Interviewer: The target is a DUF3806 domain-containing protein from Variovorax: MDRQRAHVAALLQKHRPGHRFQRSPADFAELQSLVDAHVVQNMDTWGLQALGVVFGDALQAANAPLAWCEVTDEFGTDPTLRVGSTSYQVNALTMISKRIERGETVDVLDLANHVKQSVAQATGGKQ

The starting binder is a nanobody: QVQLQESGGGLVQAGGSLRLSCAASGTISSLDTDGWYRQAPGKQREWVAGITIGGRAYYADFVKGRFTISRDNAKNTVFLQMNSLKPEDTAVYYCNRENDGKRSSEDPWGKGTQVTVSS

The predicted pose of the binder on its target:
Amino acid sequence: MDRQRAHVAALLQKHRPGHRFQRSPADFAELQSLVDAHVVQNMDTWGLQALGVVFGDALQAANAPLAWCEVTDEFGTDPTLRVGSTSYQVNALTMISKRIERGETVDVLDLANHVKQSVAQATGGKQ
Amino acid sequence: QVQLQESGGGLVQAGGSLRLSCAASGTISSLDTDGWYRQAPGKQREWVAGITIGGRAYYADFVKGRFTISRDNAKNTVFLQMNSLKPEDTAVYYCNRENDGKRSSEDPWGKGTQVTVSS
């Protein structure tokens, strides 16, 4: 994931000089700017999932119970955001990439709001 | 485990209207996003419209202004109101429900409903 974080940081620096990711909710707007400008090609799965890594970092910062974990199953091992010992998880790596690859419109803040609502439900309404 | 069933397709004259329905079984999740796609003969499947659980709607540029996606959460049903239909809208229309909490799992597709627009 660190190589993907570095890649997206370089894309942002090139696209919007002086802007940087802060691993905070402010990053949702910076990600939206990269998505809107189509700086990652639709066929570049690695680059599109790199947007997902930075998105996941911002989700973790915005939702205190969320943390990156590695999850292994019959499909392999992937970094996944989870709420502690609960069964809650969200696949942040692919949330942006699968929508772009399918030709869907992506609203990064709207995706983040859906995650916030689902985390609140999974934790009994606590923030 | 979610099953999707499209309906409402048919034959219509150019300029006419149709309302497509996608009835889903199972429990709707706050991580679900519903979408409509279409595939014309000899072409790739393309996204038409999407709607989030919160009701925010998105449209492909080619159908914006003519189609409206909506959801009835009580009936677990998603609709596509199609107005001002053109012959180029002729295709099989599919619905799909995306869930962002599942890892590398198959998201369900409906069987599709044929829309035919005559000139």

Where do they meet?

Designer: Binder CDR3 reaches across the target's basic K98, R99 and R102 to its acidic D73 and D78. CDR2 lies near target D110, and CDR1 near target S118. All structures and binding outcomes here are computed, not measured. Numbering runs sequentially along each chain, without an antibody scheme.

Interviewer: Taking the best design so far as the baseline, how does binding shift with the binder substitutions Y58K+S105V?

Designer: It shifts sharply upward in the prediction. In CDR2, tyrosine's hydrogen bond to target D110 becomes a lysine salt bridge. In CDR3, valine rests against target F75, where serine has no steady contact. Either the charge pairing or the nonpolar contact could explain the gain, and both substitutions enter the baseline.

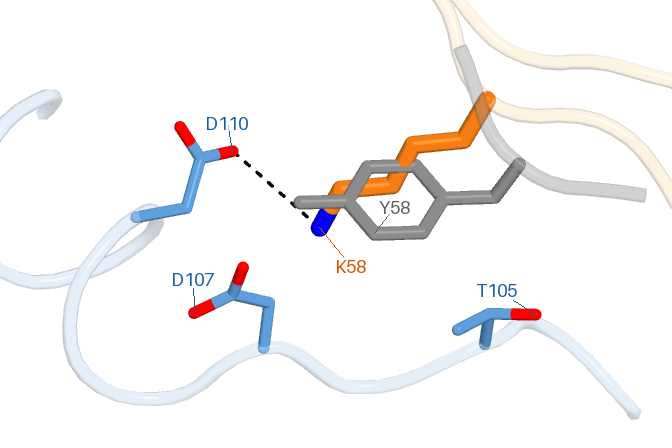
Y58K beside target T105, D107 and D110, with the old side chain gray, the new one orange and target residues blue. In every panel, a dashed line is a polar contact in that particular model; a bond that most other predictions lack is treated as absent in the text.

Interviewer: Does E98Q+D100I+D107Q bind less or more avidly than that baseline?

Designer: Far less avidly, as modelled, with no dependable placement on the target. These three CDR3 acids form the baseline's salt bridges to target K98, R99 and R102. Neutralizing them together probably leaves that basic patch without enough partners.

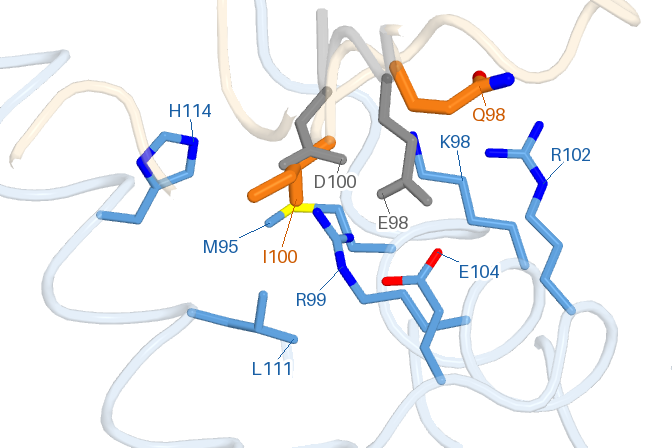
D100I and E98Q overlaid on the baseline pose, near target M95, K98, R99 and R102.

Interviewer: Is binding lost with L31F+G101L?

Designer: Yes, predicted binding declines steeply. Binder L31 in CDR1 nestles against target Y88 and S118, while the backbone of binder G101 hydrogen-bonds to target Q89. Larger side chains may crowd these spots, but the variant's position is too uncertain to tell.

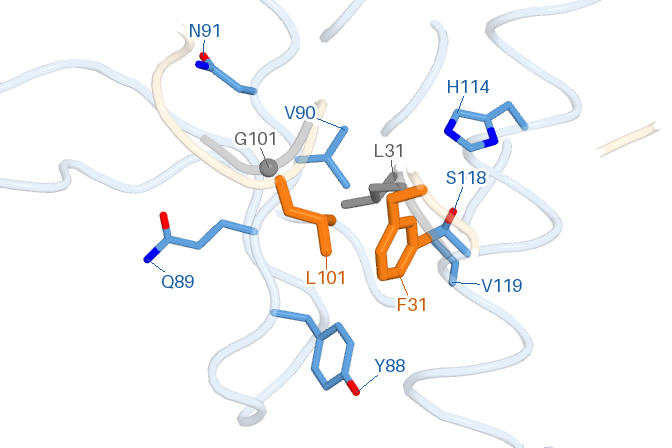
L31F and G101L with target Y88, Q89, H114 and S118.

Interviewer: What's the binding outcome of E98R+G101A?

Designer: A predicted reduction. Arginine gains a salt bridge to target E104 but gives up glutamate's bridges to target R99 and R102, and sits among positive charges that probably repel it. Alanine keeps the backbone bond to target Q89 and adds some packing there.

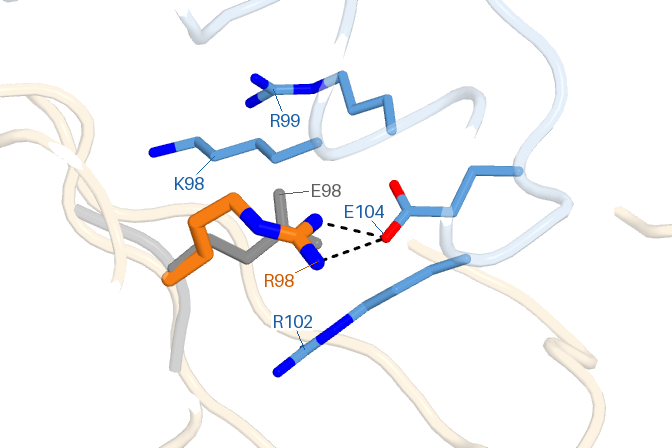
E98R among target K98, R99, R102 and E104.

Interviewer: Does E98S+R103L make the binder less effective?

Designer: Yes, much less effective in the prediction. Serine offers hydrogen bonds to target K98 and R102, but no salt bridges. In CDR3, leucine touches target V71 and D73, yet loses arginine's bridges to target D73 and D78 and its bond to the G76 backbone. Packing seems a poor replacement there.

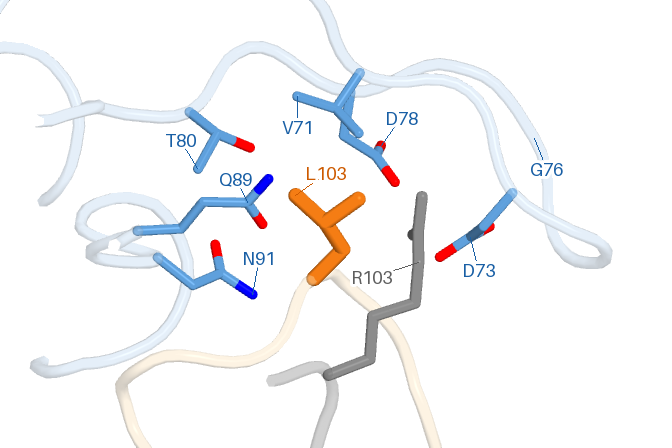
R103L with target V71, D73, G76 and D78.

Interviewer: How does binding shift, if at all, with D100M+R103Q?

Designer: It shifts far downward, as computed, and no reliable complex emerges. Binder D100 normally pairs with target K98 and R99, and binder R103 with target D73 and D78. Neutral replacements plausibly release two CDR3 anchors at once.

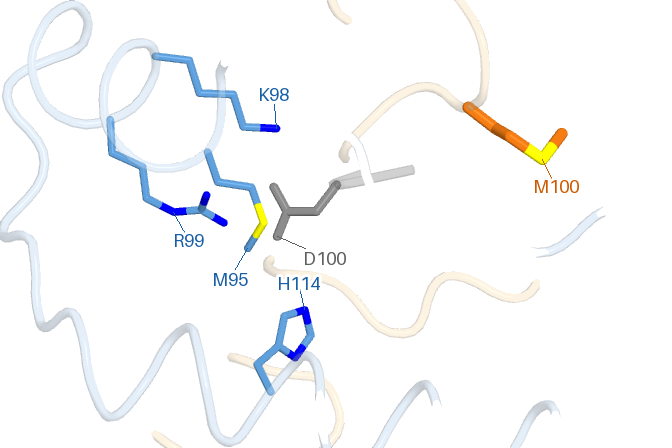
D100M overlaid on the baseline pose, near target M95, K98 and R99.

Interviewer: Does Y59H+R103V bind less or more avidly?

Designer: Much less avidly, by prediction, with its orientation unresolved. Binder Y59 in CDR2 only grazes target T105, so suspicion falls on valine, which lacks the length and charge to bridge target D73 and D78. The pair doesn't isolate that effect, though.

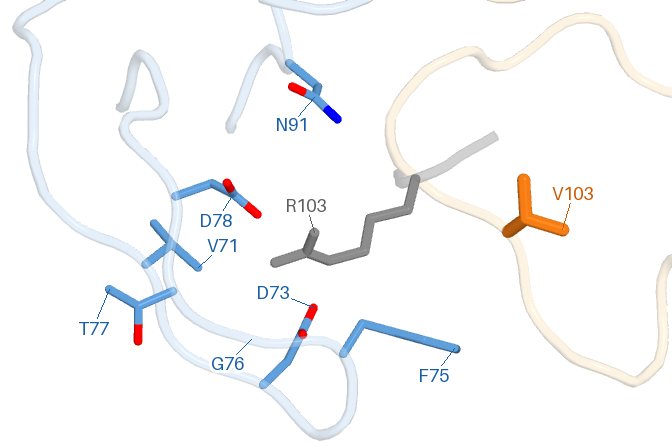
R103V overlaid on the baseline pose, near target D73, F75 and D78.

Interviewer: Is binding lost with I28D+K58L+V105G?

Designer: Yes, modelled binding falls heavily. Binder position 28 in CDR1 has no lasting contact either way. Leucine merely brushes target T105, and target D110 loses its bridges to both binder K58 and R56. Glycine also gives up valine's contact with target F75.

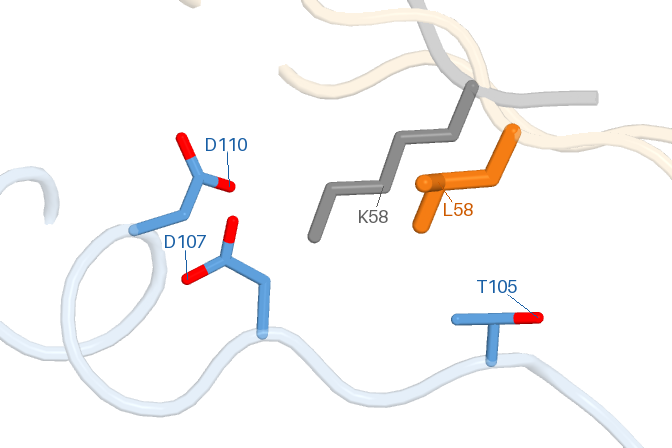
K58L beside target T105, D107 and D110.

Interviewer: What's the outcome of D100A+R103D+S104L?

Designer: A large predicted reduction, without a trustworthy pose. Alanine removes the charge facing target K98 and R99, while aspartate would bring a negative charge toward target D73 and D78. Leucine adds bulk where binder S104 meets target K98. Any of these CDR3 changes could contribute.

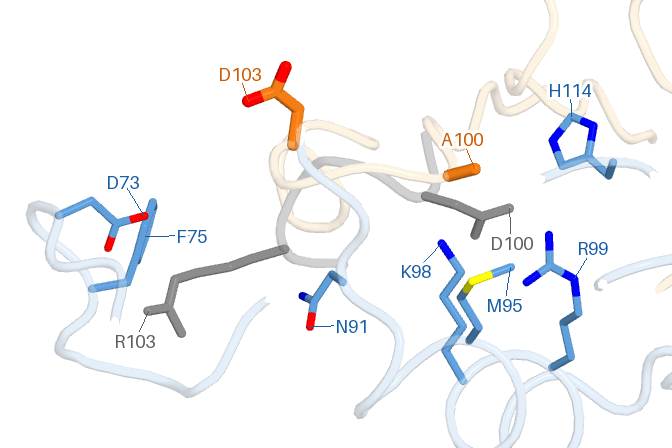
R103D and D100A overlaid on the baseline pose, near target D73, F75, K98 and R99.

Interviewer: Does R56K+K58L+V105S render the binder less effective?

Designer: Yes, less effective, as modelled. Binder R56 bridges target D107 and D110, whereas lysine bridges only D107. Leucine trades its predecessor's bridge for packing against target T105, and serine still touches target F75. Weaker charge pairing by CDR2 is a likely cause.

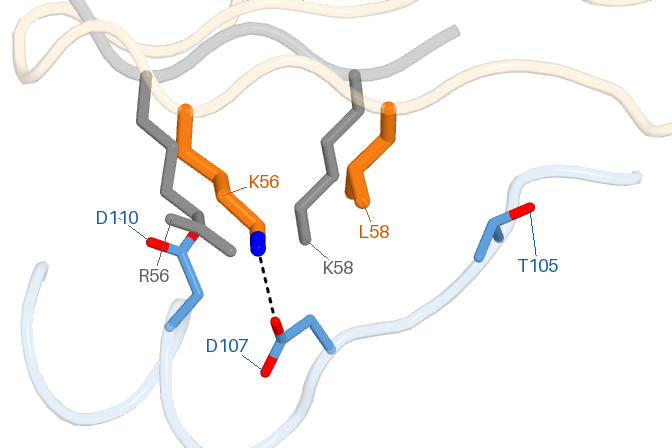
R56K and K58L with target T105, D107 and D110.

Interviewer: How does binding shift with D100G+K102R+R103K?

Designer: Steeply downward in the prediction, leaving no well-defined complex. Glycine removes the acid facing target K98 and R99 and may loosen CDR3. Binder K102 has only a glancing contact with target N91 to lose. Lysine at 103 keeps the charge, but perhaps not arginine's spread of hydrogen bonds.

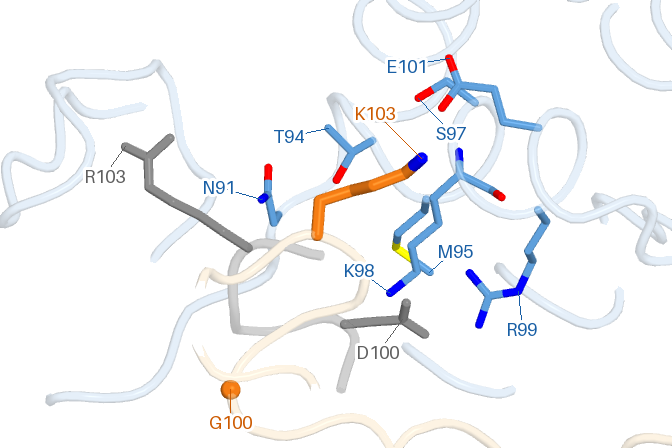
R103K and D100G overlaid on the baseline pose, near target N91, M95, K98 and R99.

Interviewer: Does I53T+E98I+K102S bind less or more avidly?

Designer: More avidly, by prediction, so all three join the baseline. Isoleucine lies against target R99 and R102, giving up glutamate's salt bridges but also its likely repulsion from target E104. Binder S102 makes a backbone hydrogen bond with target N91, while position 53 in CDR2 still lacks a steady contact.

Elsewhere, binder T33 gains a hydrogen bond to target R99, binder K58 moves its bridge to target D107, and binder V105 leaves target F75. No single substitution can take the credit.

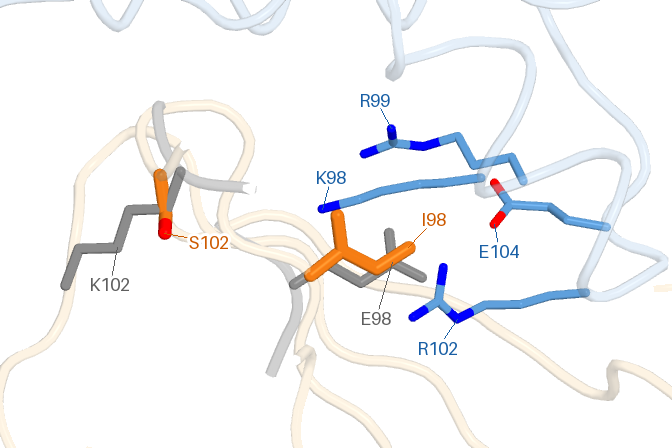
E98I and K102S with target K98, R99, R102 and E104.

Interviewer: Is binding lost with T33I+K58Y+S102D?

Designer: Yes, computed binding drops sharply from the new baseline. In CDR1, isoleucine exchanges the hydrogen bond to target R99 for packing against target H114. Tyrosine still touches target D110 but loses the bridge to target D107, and aspartate loses the bond to target N91. The remaining packing apparently cannot compensate.

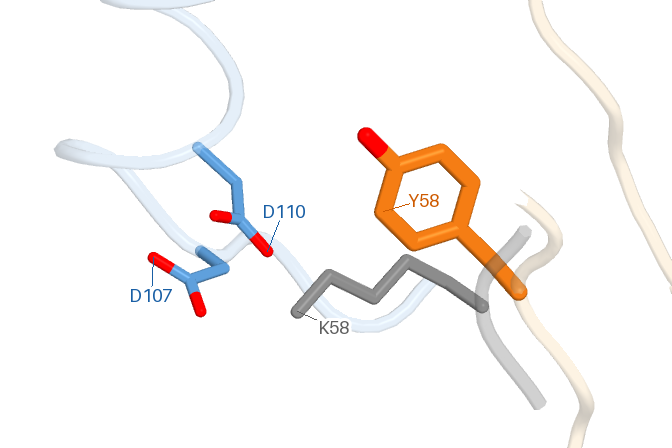
K58Y beside target D107 and D110.

Interviewer: What's the binding outcome of N96G+R103Q+D107G?

Designer: A large expected reduction, with no convincing bound arrangement. The glycines remove binder N96's hydrogen bond to target R102 and binder D107's bridges to target K98 and R102. Glutamine cannot form salt bridges with target D73 and D78, so CDR3 probably loses its hold on both charged patches.

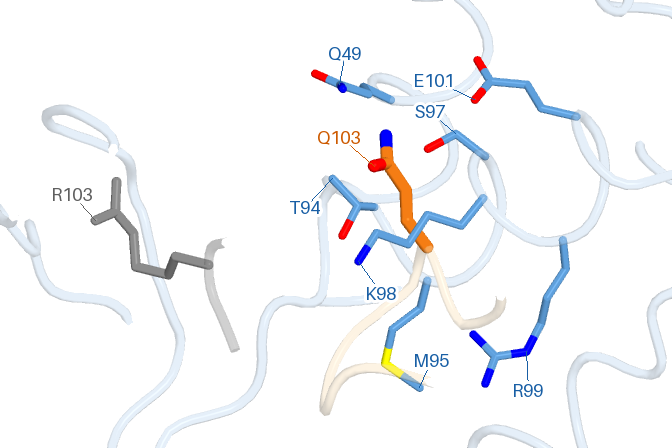
R103Q overlaid on the baseline pose, with target M95, K98, R99 and E101.

Interviewer: Does S30I+I98L make the binder less effective?

Designer: Yes, less effective in the prediction. In CDR1, isoleucine contacts target S118 and Q121 but lacks serine's hydrogen bond to S118. Leucine still meets target R99 and R102 and adds K98. The missing hydroxyl or the altered branching could be responsible.

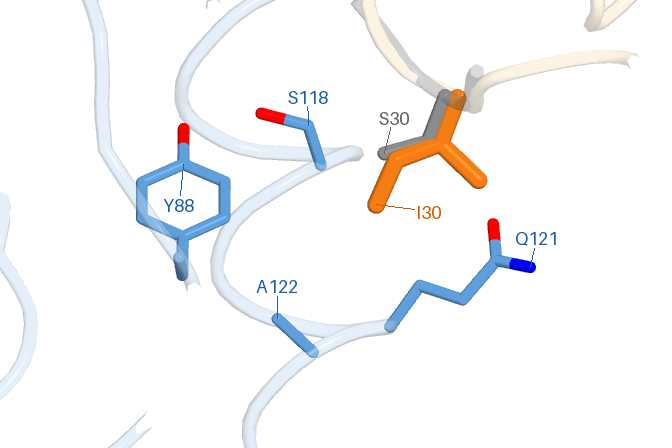
S30I with target Y88, S118, Q121 and A122.

Interviewer: Which design comes out best overall?

Designer: The one carrying I53T+Y58K+E98I+K102S+S105V. It is predicted to bind far better than the start, with moderate confidence in its interface. Its sequence is: QVQLQESGGGLVQAGGSLRLSCAASGTISSLDTDGWYRQAPGKQREWVAGITTGGRAKYADFVKGRFTISRDNAKNTVFLQMNSLKPEDTAVYYCNRINDGSRSVEDPWGKGTQVTVSS

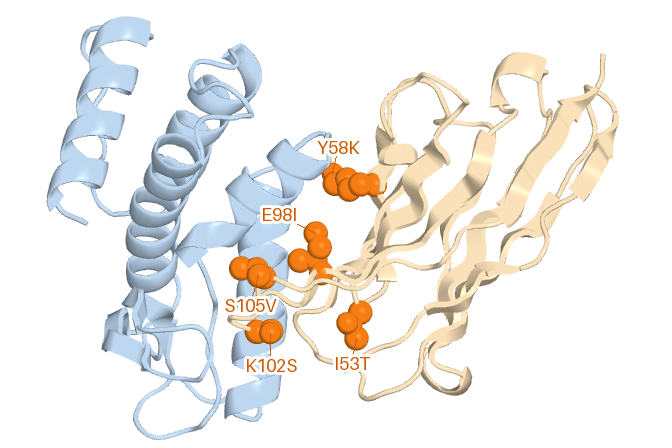
The final complex, with the target pale blue, the binder pale orange and side chains that differ from the start as orange spheres.

Interviewer: So what does this target want from a binder?

Designer: The predictions favor charges matched patch by patch. That means binder R103 facing target D73 and D78, binder D100 and D107 facing the target's basic helix, and binder R56 and K58 facing target D110 and D107.

At binder position 98, where the target's positive and negative charges meet, the favored design has nonpolar isoleucine. It also has small polar residues at binder positions 30, 33 and 102, with leucine at 31 and framework Y37, W47 and W109 supplying packing.

The predictions argue against replacing binder D100 or R103, removing CDR2's positive charge, putting arginine at 98, or enlarging 31 and 101 together. Every variant combines substitutions, so each single-position preference remains an inference.